The starting design is a nanobody that sets its long CDR3 against a nuclear transport factor 2 family protein from Mesorhizobium, while CDR1 and CDR2 lie along a target helix.

Target sequence: MDESCTWHTPGKSPIAGDYEGREATFGQFGRYGGETNGTFRADLLHVMASEDGRVVGVHRNTGERNGKRLDVLCCIVFDIKNGKVIDGREHFYDLYAWDAFWA

Starting nanobody: DVQLVESGGGLVQAGGSLRLSCAASGFTSDDYYRYWGRQAPGKGREWVSGISYSGKYKAYASSVKGRFTISRDNAKNTLYLQMNNLKPEDTALYYCVKIRMSIGGGLLSFRFKAYWGQGTQVTVSS

Predicted complex (target, then binder):
């Protein structure tokens, strides 16, 4: 991750937002870990790239929080420069399930 | 090794205030996120509030928002939780947690490891 990278989490939940910089981005990831008591996992399933170098990763996100269980797929559109992620934008297969988990 | 020691708990009347502290030692360079959790009698563990390394990004559970304030002093490697307007429902063992994130693969596969303190008891009488 680049020092000035940005991250974009969609939806209407308390964790949704635009995060500027590596600290804010890793803080968002830390929130996933913290709010799930260490159970959050993001497992990379597929990587796709366009001819002009746009990269999409498909991840399976799982975890437990407040008696709820998360198991959703997420497409993350990455901008990559000099071998480092400089932007990531999450697009969930089921955004309703994502929002309900973090409610 | 990482050690987390909480202090500042006690018995307090409803409406009162307490300030919890968590001193950390054995610190590593990947301290991106710390949080306070609590466990009330007969309930599972509940995340309460978290904070980023610089303190710029803070978050609160809805049950405590507006009453609790998280902060940190990185020079002292200490995490704080200011608890105001306490309610009997806030009675719990409060513990601090440091999260270490492991990133596997090239595109952000995540694993987390949590380091836990022993906790400090907060009891709020009605």
């Amino acid at each position: 991750m680049d020092e000035s990278c940005t991250w974009h989490t969609p939806g209407k939940s308390p964790i949704a937002g635009d995060y500027e910089g590596r600290e804010a981005t890793f803080g968002q990831f830390g929130r996933y870990g913290g709010e799930t008591n260490g159970t959050f996992r993001a497992d990379l399933l597929h990587v796709m790239a366009s001819e002009d170098g746009r990269v999409v990763g498909v991840h399976r996100n799982t975890g437990e929080r407040n008696g709820k269980r998360l198991d959703v797929l997420c497409c993350i559109v990455f901008d990559i420069k000099n071998g480092k992620v400089i932007d990531g934008r999450e697009h969930f297969y089921d955004l309703y399930a994502w929002d309900a988990f973090w409610a | 090794d990482v050690q987390l020691v909480e202090s500042g708990g006690g018995l307090v009347q409803a409406g009162g205030s307490l300030r919890l502290s968590c001193a950390a030692s054995g610190f590593t360079s990947d301290d991106y996120y710390r949080y306070w959790g609590r466990q009330a009698p007969g309930k599972g563990r509940e995340w309460v509030s978290g904070i980023s390394y610089s303190g710029k990004y803070k978050a609160y559970a809805s049950s405590v928002k507006g009453r609790f304030t998280i902060s940190r002093d990185n020079a002292k490697n200490t995490l704080y939780l200011q608890m105001n307007n306490l309610k009997p429902e806030d009675t719990a063992l409060y513990y601090c947690v440091k999260i270490r994130m492991s990133i596997g693969g090239g595109l952000l596969s995540f694993r987390f490891k949590a380091y836990w303190g022993q906790g400090t008891q907060v009891t709020v009488s009605s």

Numbering runs sequentially along each chain, without antibody conventions. In CDR3, Leu107, Leu108, Phe110 and Phe112 cover a largely hydrophobic patch that includes target Trp7, Phe29, Phe40 and Phe78. The binder's Tyr32, Tyr33 and Tyr35 follow the helix from target Phe26 to Gly34. All structures and effects on binding here are computed estimates, untested by experiment.

## Step 1: Tyr32, Tyr33 and Phe112

The binder gets glycine in place of Tyr32, arginine in place of Tyr33 and tryptophan in place of Phe112. The tyrosines rest on target Phe26, Gly27, Gly30 and Arg31, and Phe112 on target Phe29, Gly33, Gly38 and Phe40.

With these replacements, predicted affinity falls sharply. The model finds no reliable pose, so there are no new contacts to read, and blame cannot be divided among the three.

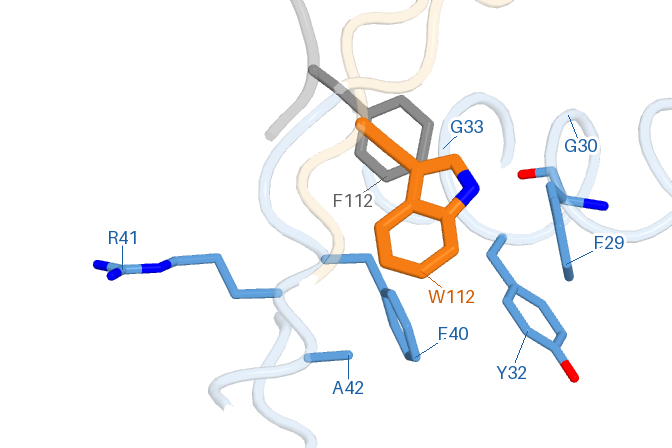
Tryptophan in place of Phe112 near target Phe29, Gly33 and Phe40, with the old side chain gray, the new one orange and the target's residues blue. Dashes in these pictures mark polar contacts in a single prediction; the discussion ignores those that don't recur across predictions.

## Step 2: Tyr35 and Ser54

Next come isoleucine in place of Tyr35 in CDR1 and glycine in place of Ser54 in CDR2. Tyr35 lies on target Gly34 and hydrogen-bonds to target Asn37, while Ser54 bonds to target Glu23 through both side chain and backbone.

The pair is expected to improve binding and becomes the working design. Both side-chain hydrogen bonds go, but the Gly34 contact and the backbone bond to Glu23 survive, and framework Trp47 gains a backbone bond to target Asn66. A more compact side chain may let the binder settle better against the helix.

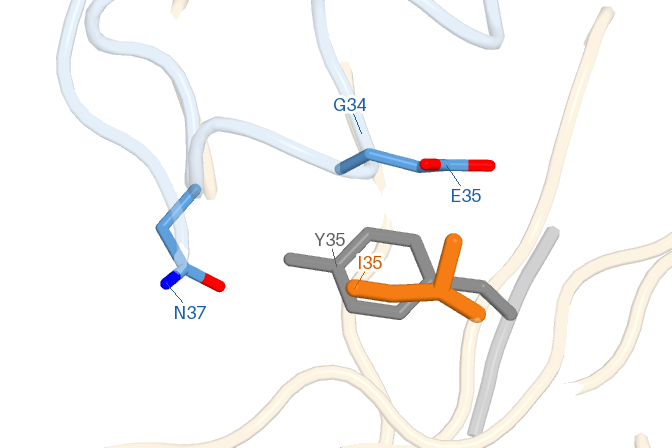
Isoleucine in place of Tyr35 beside target Gly34, Glu35 and Asn37.

## Step 3: Tyr32 and Leu107

This step puts arginine in place of Tyr32, which leans on target Phe26, and isoleucine in place of Leu107. That leucine nestles among target Leu44, Val47, Val55 and Phe78, its backbone bonded to target His59.

Carrying both, the modelled complex appears far less stable than the working design. No dependable pose emerges, and either replacement could be responsible.

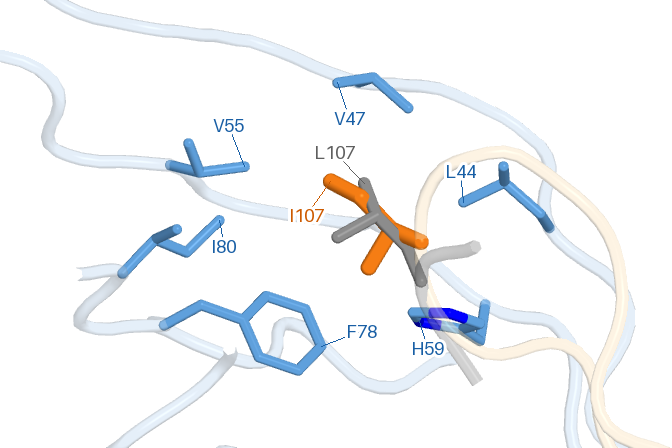
Isoleucine in place of Leu107 among target Leu44, Val47, Val55 and Phe78.

## Step 4: Leu107

Now isoleucine in place of Leu107 is tried alone, in the same hydrophobic pocket of the target's sheet.

The variant is predicted to bind much less tightly than the working design. Isoleucine keeps only target Phe78, losing the three aliphatic partners and the His59 bond, and binder Leu108 slips off target Met1. Branching closer to the backbone probably fits poorly with the loop as it now stands.

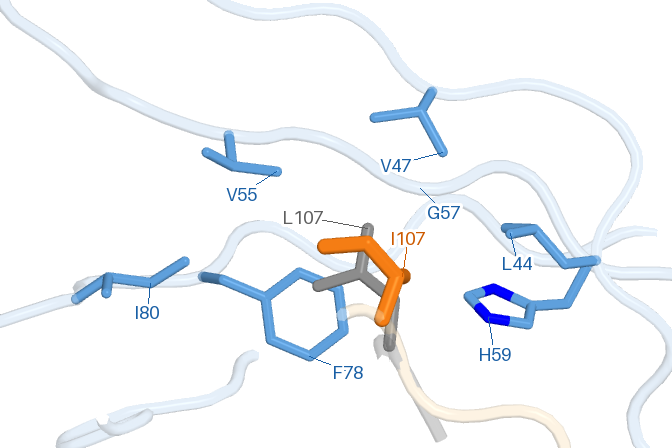
Isoleucine in place of Leu107, shown with target Leu44, Val47, His59 and Phe78.

## Step 5: Ile99, Leu108 and Arg111

CDR3 takes glutamine in place of Ile99, tyrosine in place of Leu108 and tryptophan in place of Arg111. Ile99 sits against the helix glycines, and Leu108 touches target Met1, Trp7, Phe29 and Phe78. Arg111 forms a salt bridge with target Asp43 but also lies against the like-charged target Arg41.

Think of this set as neutral for predicted binding; the working design stays. Gln99 bonds to the backbone of target Gly30 and Gly34, Tyr108 keeps leucine's partners, and Trp111 lies on Arg41, shedding both salt bridge and repulsion. Gains and losses may cancel.

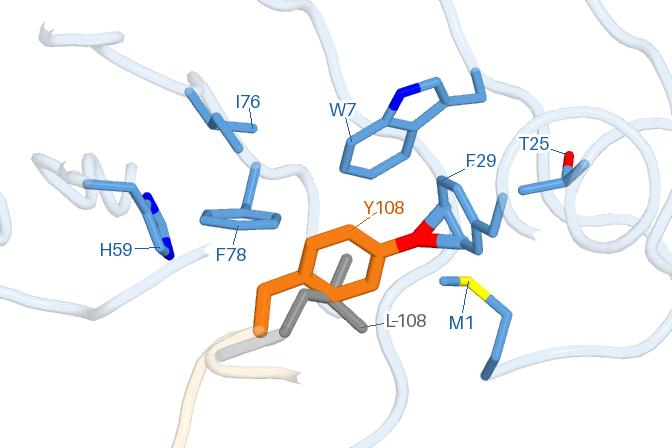
Tyrosine in place of Leu108 near target Met1, Trp7, Phe29 and Phe78.

## Step 6: Tyr32

Here the only replacement is arginine in place of the binder's Tyr32, the ring that meets target Phe26.

With it introduced, computed affinity drops steeply. Arginine merely grazes Phe26, which suggests that a flexible, charged chain is a poor substitute for contact between two aromatic rings.

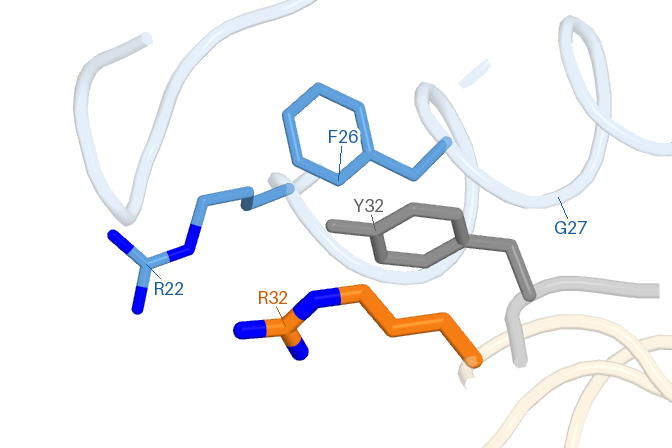
Arginine in place of binder Tyr32 near target Arg22, Phe26 and Gly27.

## Step 7: Lys56, Leu107 and Phe110

The binder receives alanine in place of Lys56, isoleucine in place of Leu107 and leucine in place of Phe110. Lys56 only brushes target Glu23, Leu107 occupies its pocket by target Phe78, and Phe110 touches target Phe29 and Ala42, pairing backbones with the latter.

This combination is expected to strengthen binding, and all three are carried forward. Ala56 makes no lasting contact, Leu110 preserves its predecessor's contacts, and binder Ile103 reaches target Phe26. Ile107 again touches Phe78, but this time keeps the bond to target His59. Perhaps the smaller residue at 110 gives the loop room to accommodate isoleucine.

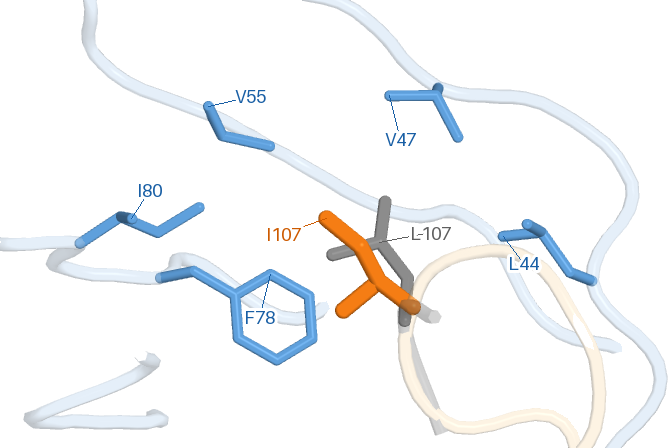
Isoleucine in place of Leu107, with target Leu44, Val47, Val55 and Phe78 around it.

## Step 8: Tyr33, Tyr57 and Gly106

This step brings methionine in place of Tyr33, leucine in place of Tyr57 and alanine in place of Gly106. Tyr33 covers target Gly30 and Arg31, Tyr57 touches target Tyr19 and Ala24, and Gly106 has no regular partner.

The modelled complex appears much less stable than the working design. Met33 keeps the old contacts, both it and Leu57 reach target Gly27, and Ala106 just meets target Val85. Binder Trp47 loses its bond to target Asn66, but the contacts hardly explain so large a fall.

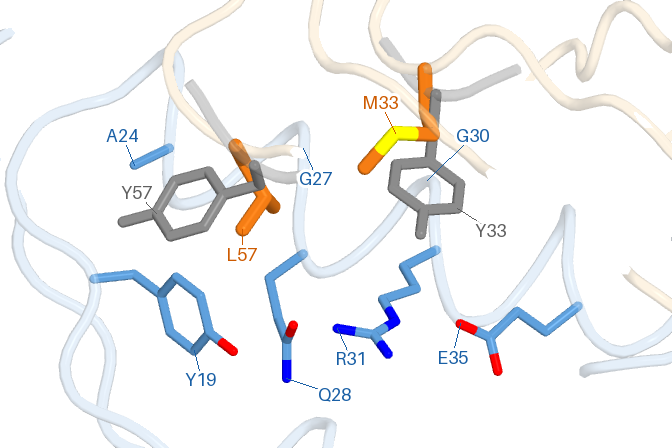
Methionine in place of Tyr33 and leucine in place of Tyr57, near target Tyr19, Ala24, Gly27 and Arg31.

## Step 9: Ile99 and Arg111

We now have histidine in place of Ile99, which touches target Gly30 and Gly34, and tryptophan in place of Arg111, the partner of target Asp43.

In the model, this variant should bind far less tightly than the working design. His99 bonds to the backbone of target Gly33 and Gly38, while Trp111 retains only target Arg41. The lost salt bridge may matter, but the same tryptophan was tolerated in step 5, so a rigid ring against the helix is also suspect.

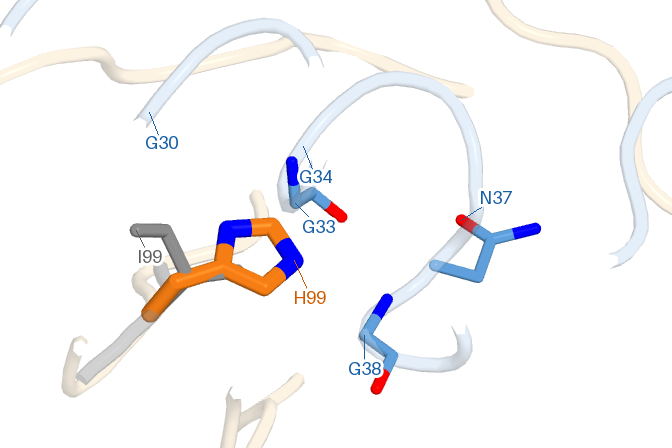
Histidine in place of Ile99 beside target Gly33, Gly34 and Gly38.

## Step 10: Ile35

Tyrosine in place of Ile35 restores the binder's original residue opposite target Gly34.

Think of it as a large downgrade to predicted binding. Tyrosine touches Gly34 without recovering its bond to target Asn37, and binder Trp47 loses target Asn66. This isolates a preference for isoleucine, plausibly because the bigger ring shifts how the binder sits.

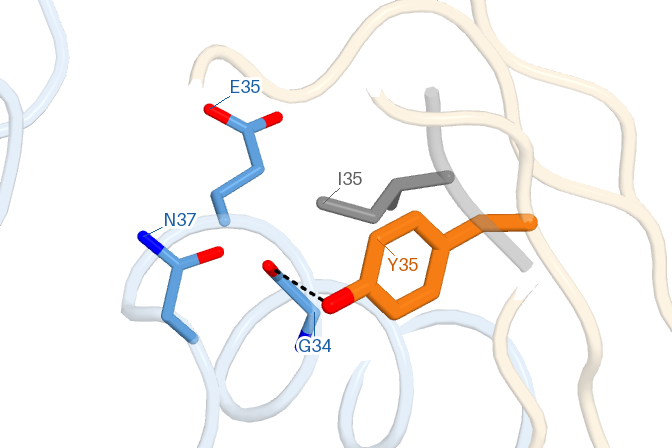
Tyrosine in place of Ile35 next to target Gly34, Glu35 and Asn37.

## Step 11: Ile107 and Leu110

CDR3 gets valine in place of Ile107, which engages target His59 and Phe78, and phenylalanine in place of Leu110, which meets target Phe29 and Ala42.

With the pair introduced, predicted affinity falls a long way. Phe110 reproduces leucine's contacts, but Val107 scarcely reaches Phe78 and the His59 bond is gone. Valine may be too short, though the result also echoes step 4, where a beta-branched 107 likewise accompanied Phe110.

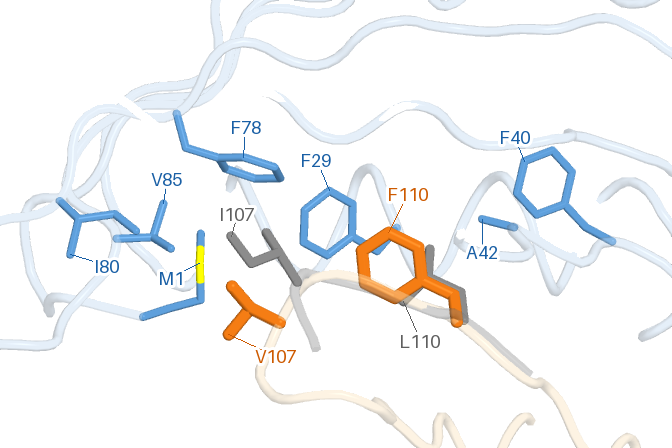
Valine in place of Ile107 and phenylalanine in place of Leu110, near target Phe29, Ala42 and Phe78.

## Step 12: Ile103 and Phe112

The replacements are phenylalanine in place of Ile103, on target Phe26, and leucine in place of Phe112, on target Phe29, Gly33, Gly38 and Phe40.

Together they are expected to weaken binding severely. Phe103 adds Phe29, while Leu112 gives up Phe29 and Gly38 and picks up the target's Tyr32. Binder Ile107 also loses target His59 and Phe78, suggesting that the disturbance spreads along the loop.

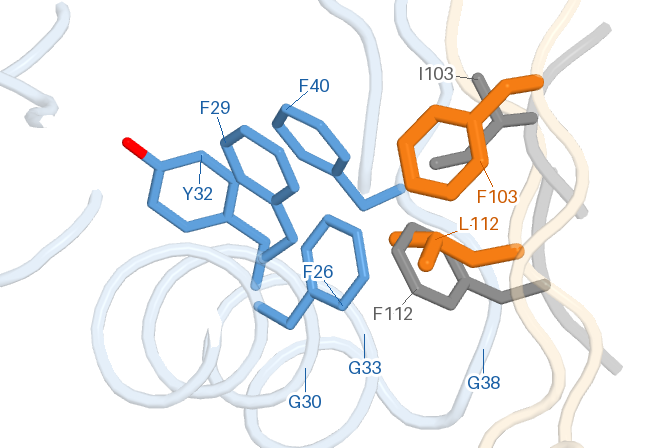
Leucine in place of Phe112 and phenylalanine in place of Ile103, near target Phe26, Phe29 and Phe40.

## Step 13: Tyr33, Ile99 and Leu110

This variant has arginine in place of Tyr33, phenylalanine in place of Ile99 and glycine in place of Leu110. The first two positions cover target Gly30, Arg31 and Gly34, and the third target Phe29 and Ala42.

Its modelled complex appears far less stable than the working design, with no trustworthy pose. Charge repulsion near Arg31, crowding at the helix and lost hydrophobic contact are all possible causes.

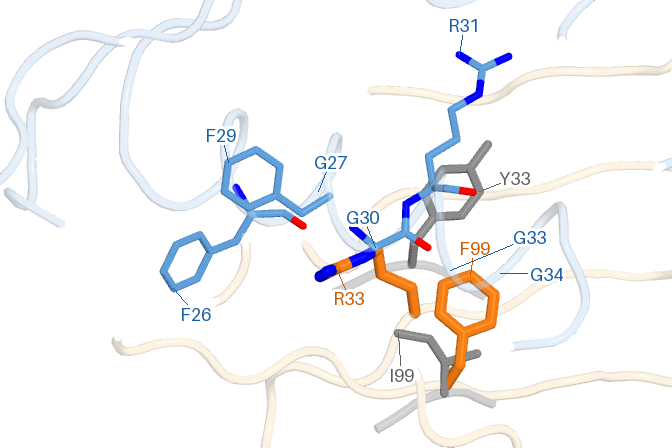
Arginine in place of Tyr33 and phenylalanine in place of Ile99, laid onto the earlier design's pose near target Gly30, Arg31 and Gly34.

## Step 14: Leu108 and Leu110

Here CDR3 takes phenylalanine in place of Leu108 and tryptophan in place of Leu110. Leu108 touches target Met1, Trp7, Phe29 and Phe78, and Leu110 target Phe29 and Ala42.

The variant is predicted to bind more tightly and becomes the working design. Trp110 keeps leucine's contacts, including the backbone pairing, and adds the target's Trp7 and Tyr32. Phe108 leaves its old partners for target Leu44 and a backbone bond to target His59. The loop seems to repack, with the indole taking over part of Leu108's territory, though neither replacement is tested alone.

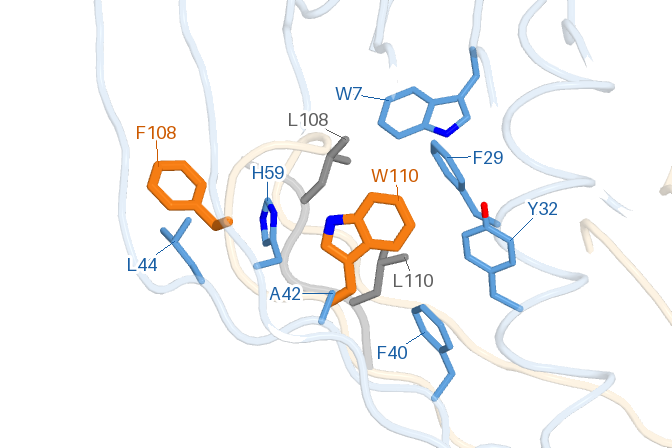
Tryptophan in place of Leu110 and phenylalanine in place of Leu108, among target Trp7, Phe29, Tyr32 and Leu44.

## Step 15: Tyr57

The single replacement is leucine in place of Tyr57, a CDR2 residue that by now has no consistent contact with the target.

Think of it as an upgrade to predicted binding, and it is kept. Leucine finds no steady partner either, but binder Tyr33 now hydrogen-bonds to target Arg31 and Glu35. The benefit is probably indirect, perhaps a small change in how the neighboring loops sit.

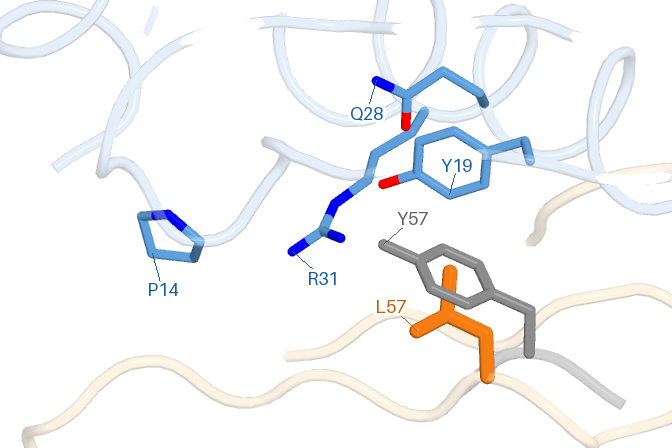
Leucine in place of Tyr57, shown with target Tyr19, Gln28 and Arg31.

## Step 16: Arg111 and Phe112

The binder gets glycine in place of Arg111, which pairs with target Asp43, and leucine in place of Phe112, which lies between target Phe29 and Phe40.

With both introduced, computed affinity plunges, and the model cannot place the binder with confidence. Losing a salt bridge and an aromatic anchor together may leave this end of CDR3 unsupported.

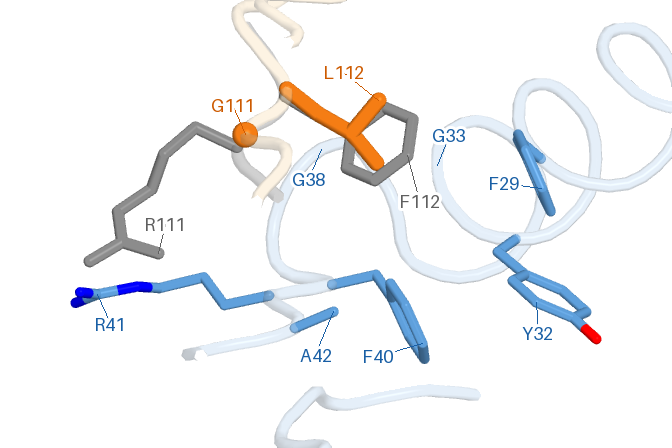
Leucine in place of Phe112 and glycine in place of Arg111, near target Phe29, Phe40 and Arg41.

## What the target wants

The best design overall comes from step 15, with a confidently modelled interface and predicted binding far better than the start. It carries Ile35, Gly54, Ala56, Leu57, Ile107, Phe108 and Trp110.

Final nanobody: DVQLVESGGGLVQAGGSLRLSCAASGFTSDDYYRIWGRQAPGKGREWVSGISYGGALKAYASSVKGRFTISRDNAKNTLYLQMNNLKPEDTALYYCVKIRMSIGGGIFSWRFKAYWGQGTQVTVSS

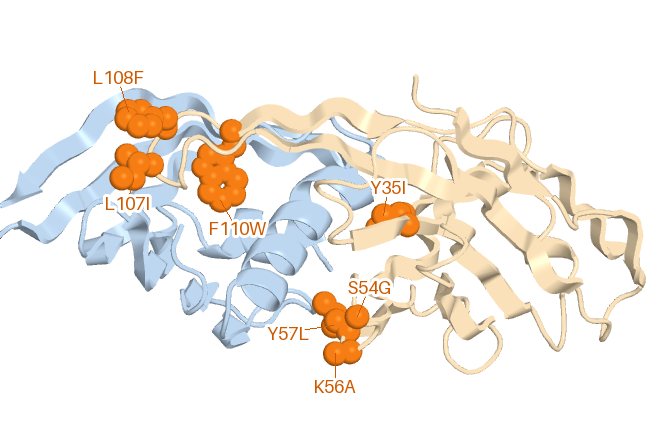
The whole final complex, target pale blue and binder pale orange, with side chains that differ from the start as orange spheres.

The predictions favor a hydrophobic CDR3 gathered around target Phe29, with Met101, Ile103, Trp110 and Phe112 all touching it. Binder Ile107 and Phe108 cover target Phe78 and Leu44, although isoleucine at 107 depends on its neighbors. Backbone bonds to target Ala42 and His59 hold the loop, and binder Arg111 pairs with target Asp43, though one variant manages without it.

Along the helix, the models favor a binder aromatic at 32 against target Phe26, tyrosine at 33 for target Arg31 and Glu35, and compact isoleucine at 35 over target Gly34. In CDR2, glycine at 54 suffices to bond to target Glu23, and leucine beats tyrosine at 57.

The clearest things to avoid in the binder are arginine at 32 and tyrosine at 35. A beta-branched 107 alongside Phe110, rings at 99 and any departure from Tyr33 or Phe112 also fare badly in the predictions, though the evidence at 99, 33 and 112 comes only from combined replacements.